Designing a nanobody against the molybdopterin synthase sulfur carrier subunit

Target sequence: MGTNTSASPRKQFFPEAIRMRITLRYFAAVREKLRRSEEERDLPAGATVRTVWEMLVQEHPELSVMEKSMSFAVAQEYVDRDHPLQDNDELACIPPVSGGR

Starting nanobody binder, numbered sequentially along its chain: EVQLVESGGGQVETGGSLRLSCQASGSISRFFFIAWFRQRPGKEREFVATIDTKYGSATYGSSVKGRFTISRDNAKSTVYLQMNSLKPEDTAVYYCYAFGLGEHSWGQGTQVTVSS

All structures and binding effects described here are computed predictions rather than measurements.

1. Q: Would mutating the binder's aspartate 52 to asparagine and tyrosine 97 to asparagine mature affinity? A: No, predicted affinity erodes sharply. In the starting binder, Asp52 in CDR2 lies near the like-charged target Glu54, and Tyr97 in CDR3 rests against target Pro44. The candidate has no reliable binding pose. Any relief from charge repulsion may be outweighed by losing the aromatic ring, but the two effects cannot be separated.

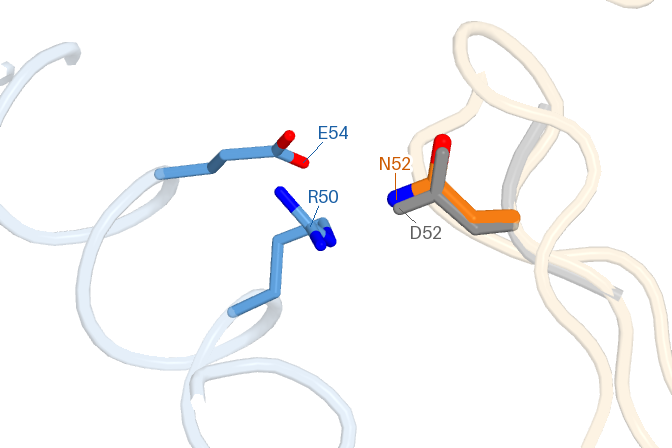
Aspartate 52 to asparagine, overlaid on the earlier pose, with the old side chain gray, the new one orange, and target Arg50 and Glu54 blue. The close-ups each come from a single predicted structure, whose polar contacts are dashed; the text follows the consensus of the predictions, so the two can differ.

2. Q: If we mutate phenylalanine 32 to methionine and phenylalanine 33 to asparagine, should the binder improve? A: No, expect a steep decline. In CDR1, Phe32 lies against a target helix at Thr51, Glu54, Met55 and Gln58, while Phe33 covers target Pro44, Gly46, Ala47 and Thr51. The candidate cannot be placed with confidence, perhaps because a flexible chain and a small polar amide replace too much nonpolar surface.

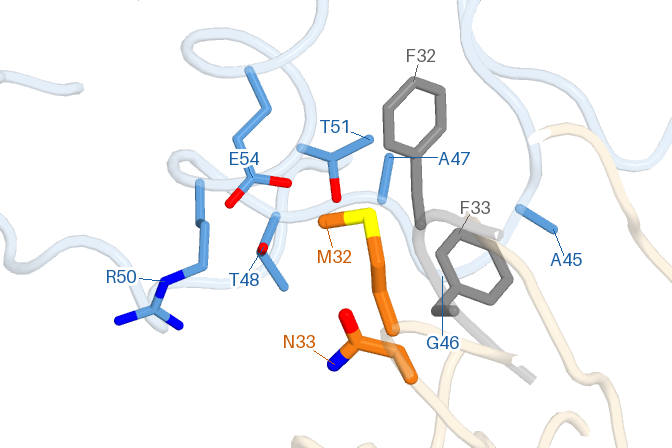
Phenylalanine 32 to methionine and phenylalanine 33 to asparagine, with target Gly46, Ala47, Thr51 and Glu54.

3. Q: How does mutating phenylalanine 32 to isoleucine and glycine 100 to serine affect the binder? A: It probably outperforms the starting design, and both mutations are carried forward. Binder Ile32 keeps contact with target Glu54, Met55 and Gln58, though not Thr51. In CDR3, Ser100 forms a hydrogen bond to target Gln58, where glycine had no consistent partner. The added hydroxyl, the more compact hydrophobic side chain, or both could explain the gain.

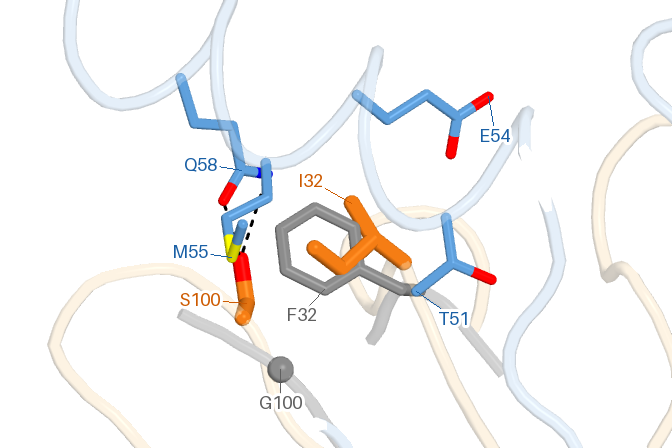
Phenylalanine 32 to isoleucine and glycine 100 to serine, with target Thr51, Glu54, Met55 and Gln58.

4. Q: Would mutating the binder's phenylalanine 33 to histidine and serine 57 to histidine mature affinity? A: No, predicted affinity falls far below that of the best design so far. Binder Phe33 covers the target patch around Pro44 and Thr51, and Ser57 in CDR2 hydrogen-bonds to target Asp82. Histidine is more polar than the first and bulkier than the second. Either mismatch could matter, but there is no dependable pose to inspect.

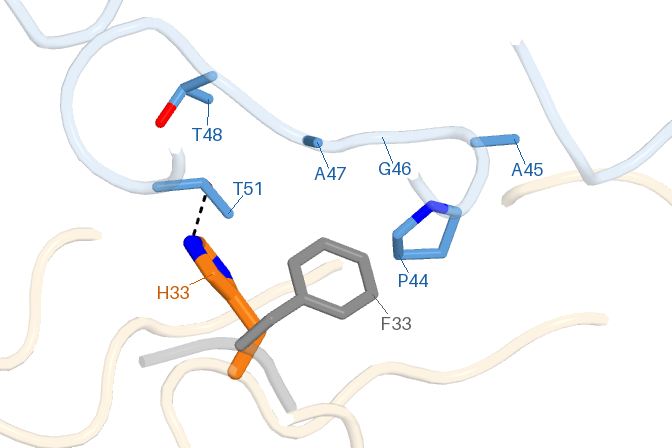
Phenylalanine 33 to histidine, with target Pro44, Gly46, Ala47 and Thr51.

5. Q: If we mutate isoleucine 32 to tyrosine and serine 100 to histidine, should the binder improve? A: No, expect a large decline. Binder Ile32 and Ser100 both meet target Gln58, one through packing and the other through a hydrogen bond. Two larger rings may crowd this part of the helix, although the modelled complex is too uncertain to show it.

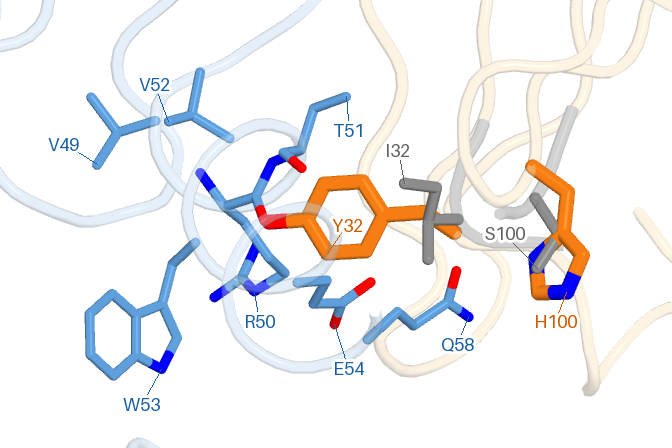
Isoleucine 32 to tyrosine and serine 100 to histidine, overlaid on the earlier pose, with target Thr51, Glu54 and Gln58.

6. Q: How does mutating isoleucine 32 to aspartate and leucine 101 to isoleucine affect the binder? A: It probably underperforms the best design so far by a wide margin. Binder Leu101, in CDR3, lies against target Gln58 and Glu59, and its backbone hydrogen-bonds to that glutamine. No convincing pose emerges for the candidate. Aspartate would replace a hydrophobic contact with a negative charge near target Glu54, and isoleucine's branching close to the backbone might disturb CDR3.

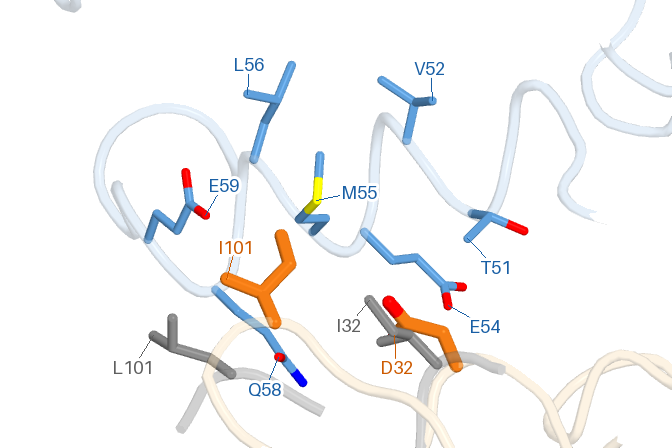
Isoleucine 32 to aspartate and leucine 101 to isoleucine, overlaid on the earlier pose, with target Glu54, Met55, Gln58 and Glu59.

7. Q: Would mutating the binder's tyrosine 97 to histidine and leucine 101 to phenylalanine mature affinity? A: No, computed affinity erodes severely. In the best design so far, Tyr97 touches target Phe14 and Pro44, and Leu101 meets target Gln58 and Glu59. The candidate's placement is unresolved. Histidine may cover the nonpolar pair less well, while a rigid phenyl ring may fit poorly against the helix.

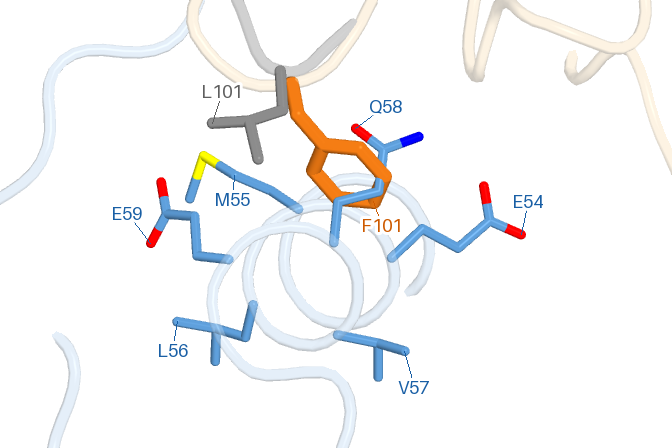
Leucine 101 to phenylalanine, overlaid on the earlier pose, with target Met55, Gln58 and Glu59.

8. Q: If we mutate phenylalanine 33 to valine and leucine 101 to lysine, should the binder improve? A: No, expect a decline. Binder Val33 only grazes target Thr51, giving up phenylalanine's broad coverage. Binder Lys101 keeps the packing and backbone hydrogen bond with target Gln58 but loses target Glu59, despite their opposite charges. The binder's framework Trp106 also loses target Pro15. Thinner packing plausibly explains the result.

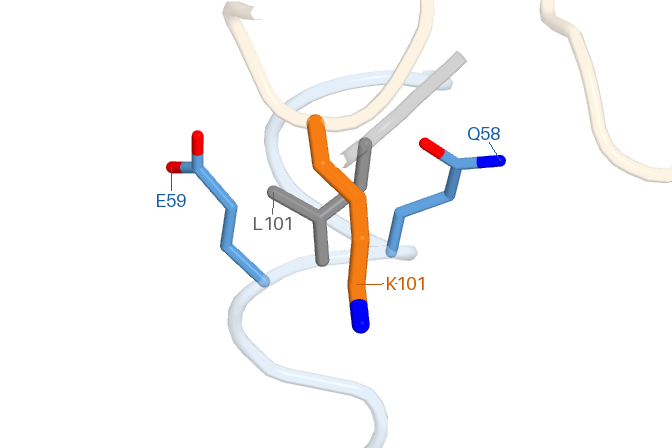
Leucine 101 to lysine, with target Gln58 and Glu59.

9. Q: How does mutating aspartate 52 to serine and histidine 104 to glutamine affect the binder? A: It probably falls far short of the best design so far. Binder Asp52 sits near the negative target Glu54, and His104 in CDR3 only brushes target Lys11 and Phe14. Neither looks valuable, yet the candidate yields no trustworthy pose. The contacts do not explain this loss.

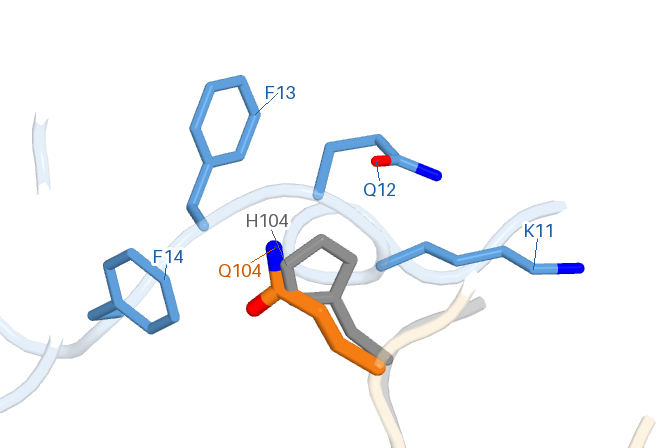
Histidine 104 to glutamine, overlaid on the earlier pose, with target Lys11 through Phe14.

10. Q: Would mutating the binder's phenylalanine 99 to tyrosine and glycine 102 to histidine mature affinity? A: No, predicted affinity drops steeply. In CDR3, Phe99 contacts target Pro44 and Thr51, whereas Tyr99 keeps only the proline. Binder Gly102 skims target Gln12, but His102 finds no stable partner, and binder Ile32 loses target Glu54. The added tyrosine hydroxyl may be hard to accommodate in a packed site, though histidine could also contribute.

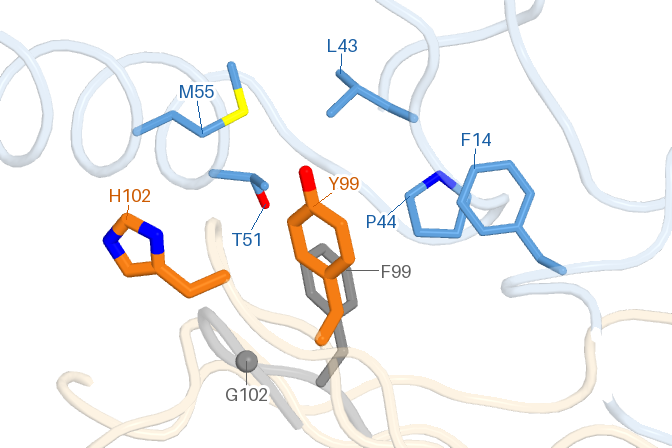
Phenylalanine 99 to tyrosine and glycine 102 to histidine, with target Phe14, Leu43, Pro44, Thr51 and Met55.

11. Q: If we mutate phenylalanine 33 to leucine and leucine 101 to alanine, should the binder improve? A: Yes, improvement is expected, and both mutations are kept. Binder Leu33 retains only target Thr51. Binder Ala101 preserves the backbone hydrogen bond to target Gln58 and the packing with target Gln58 and Glu59, and adds target Met55. Elsewhere, the backbone of binder Arg30 gains a hydrogen bond to target Gln58, binder Tyr55 meets target Glu54, and binder Thr59 hydrogen-bonds to the backbone of target Gly46. Smaller nonpolar side chains may let the whole interface settle more snugly.

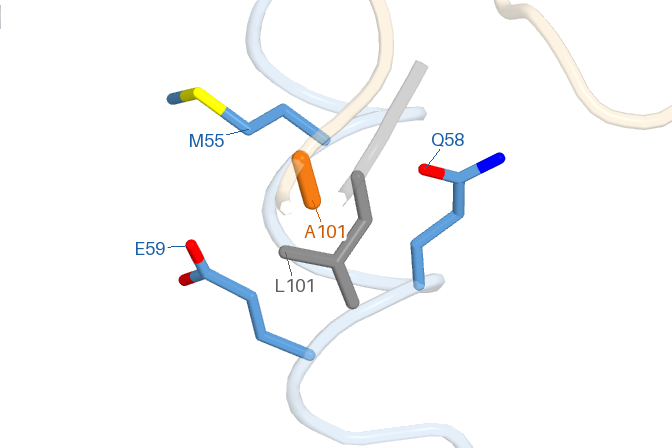
Leucine 101 to alanine, with target Met55, Gln58 and Glu59.

12. Q: How does mutating isoleucine 32 to leucine and serine 100 to glycine affect the binder? A: It probably underperforms the best design so far. Binder Ile32 by now reaches target Thr51 as well as Glu54, Met55 and Gln58, and leucine misses the threonine. Glycine gives up serine's light touch on target Gln58. Binder Leu33 gains target Pro44, but binder Arg30 loses its hydrogen bond, and binder Asp52 parts from target Arg50 and Glu54. Different branching or a looser CDR3 may shift how the binder sits.

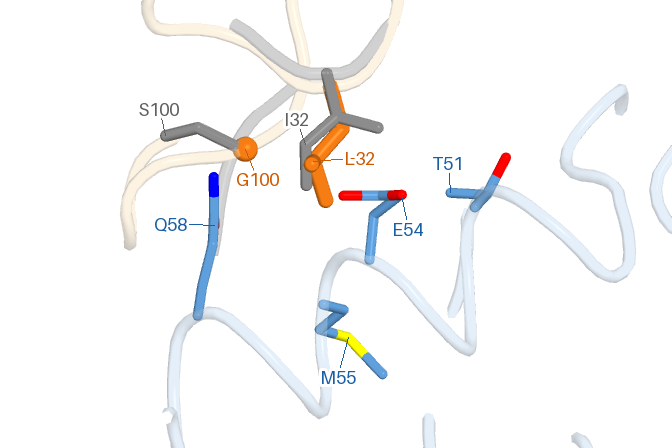
Isoleucine 32 to leucine and serine 100 to glycine, with the old binder overlaid on the new pose beside target Thr51, Glu54, Met55 and Gln58.

13. Q: Would mutating the binder's threonine 50 to serine and tyrosine 97 to valine mature affinity? A: No, modelled affinity erodes. In CDR2, Thr50 rests against target Gly46, whereas Ser50 hydrogen-bonds to its backbone. Binder Val97 touches target Phe14 instead of Pro44. Binder Trp106 gains a hydrogen bond to the backbone of target Phe13, but binder Thr59 loses its bond to target Gly46 and binder Phe99 loses target Met55. The new contacts apparently do not repay those lost.

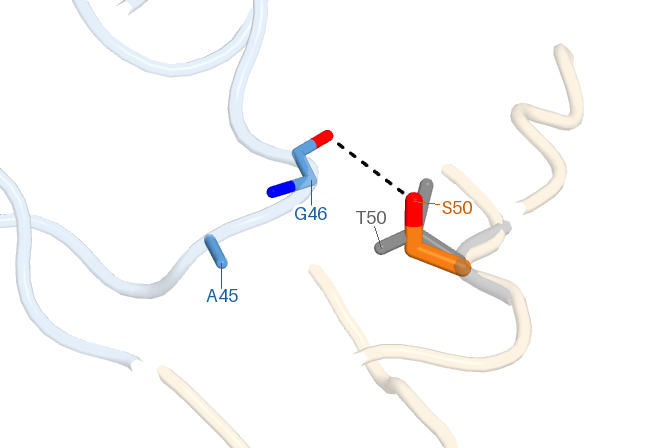
Threonine 50 to serine, with target Ala45 and Gly46.

14. Q: If we mutate serine 57 to arginine and tyrosine 97 to lysine, should the binder improve? A: No, expect a severe decline. Binder Ser57 lightly contacts target Arg50 and Asp82, and binder Tyr97 sits against target Pro44. Arginine could pair with the aspartate but also faces another positive charge, while lysine would bring charge to a nonpolar site. Without a reliable pose for the candidate, both explanations remain tentative.

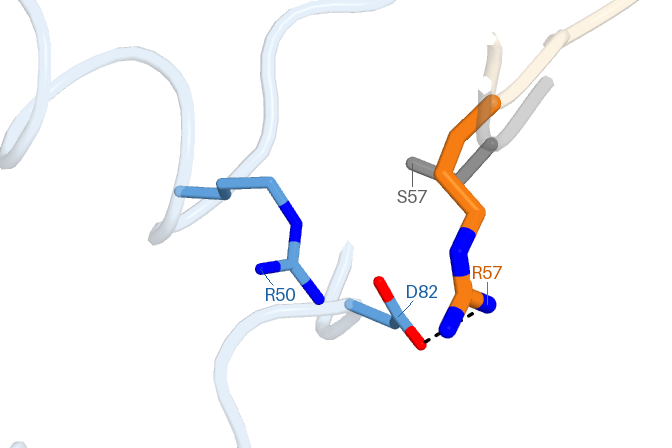
Serine 57 to arginine, with target Arg50 and Asp82.

15. Q: How does mutating threonine 59 to glutamate and serine 100 to glycine affect the binder? A: It probably trails the best design so far. In CDR2, Glu59 lies against target Thr48 but loses threonine's hydrogen bond to the backbone of target Gly46. Binder Gly100 grazes target Gln58, as serine does. Binder Ala101 loses target Glu59, although binder Trp106 gains a hydrogen bond to the backbone of target Phe13. Losing threonine's hydroxyl donor is a plausible cost, and so is added loop flexibility.

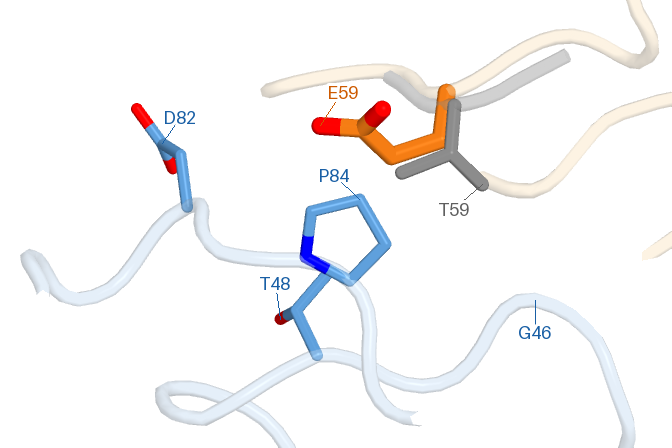
Threonine 59 to glutamate, with target Gly46, Thr48, Asp82 and Pro84.

16. Q: Would mutating the binder's glycine 102 to phenylalanine and histidine 104 to glutamine mature affinity? A: Yes, predicted affinity improves, and both mutations are kept. Neither CDR3 position has a consistent partner beforehand. Now binder Phe102 lies against target Gln58 and Glu59, and binder Gln104 meets target Phe14, while the binder's framework Phe37 loses target Ala45. The broader CDR3 footprint probably outweighs that loss. Glutamine also appears in candidate 9, suggesting that the decline there reflects its partner mutation or its surroundings.

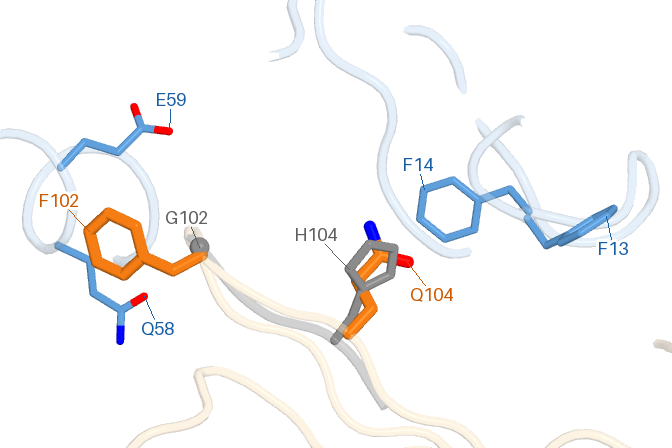
Glycine 102 to phenylalanine and histidine 104 to glutamine, with target Phe13, Phe14, Gln58 and Glu59.

Candidate 16 is the best design overall and is predicted to bind far better than the start. It carries Ile32, Leu33, Ser100, Ala101, Phe102 and Gln104.

Final sequence: EVQLVESGGGQVETGGSLRLSCQASGSISRFILIAWFRQRPGKEREFVATIDTKYGSATYGSSVKGRFTISRDNAKSTVYLQMNSLKPEDTAVYYCYAFSAFEQSWGQGTQVTVSS

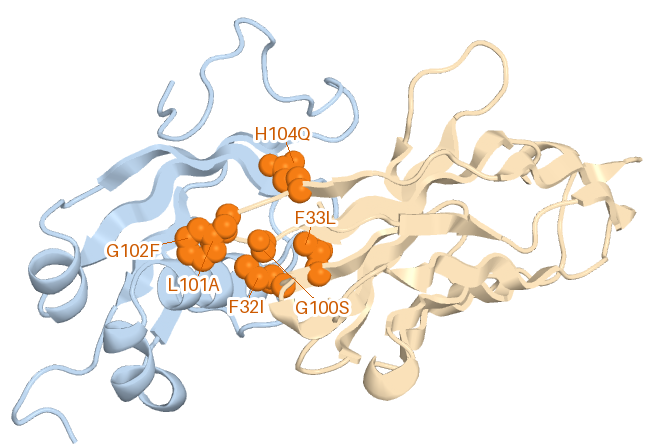
The final complex, with the target pale blue, the binder pale orange, and side chains that differ from the start as orange spheres.

The predictions favor a binder that covers the target helix at Thr51, Glu54, Met55, Gln58 and Glu59 with well-fitted nonpolar side chains: aliphatic Ile32 and Leu33, small Ala101 and aromatic Phe102. The binder's Arg30 and Ala101 add backbone hydrogen bonds to target Gln58, and serine appears preferable to glycine at nearby binder position 100.

They also favor aromatic rings at binder Tyr97 and Phe99 over target Phe14 and Pro44, and hydroxyl side chains at binder Thr50 and Thr59 for the backbone of target Gly46. Binder Tyr55 lies against target Arg50 and Glu54 and hydrogen-bonds to target Glu67. In the binder's framework, Phe37 and Trp106 cover target Ile18, and Phe47 covers target Ala45 and Gly46.

The predictions disfavor candidates with aspartate or tyrosine at binder position 32, polar residues at 33, bulky ones at 57, tyrosine at 99, or any tested replacement of Tyr97. Both candidates that remove binder Asp52 also fare badly, despite its like-charged neighbor. Because every candidate changes two residues, these preferences are inferences from pairs of mutations.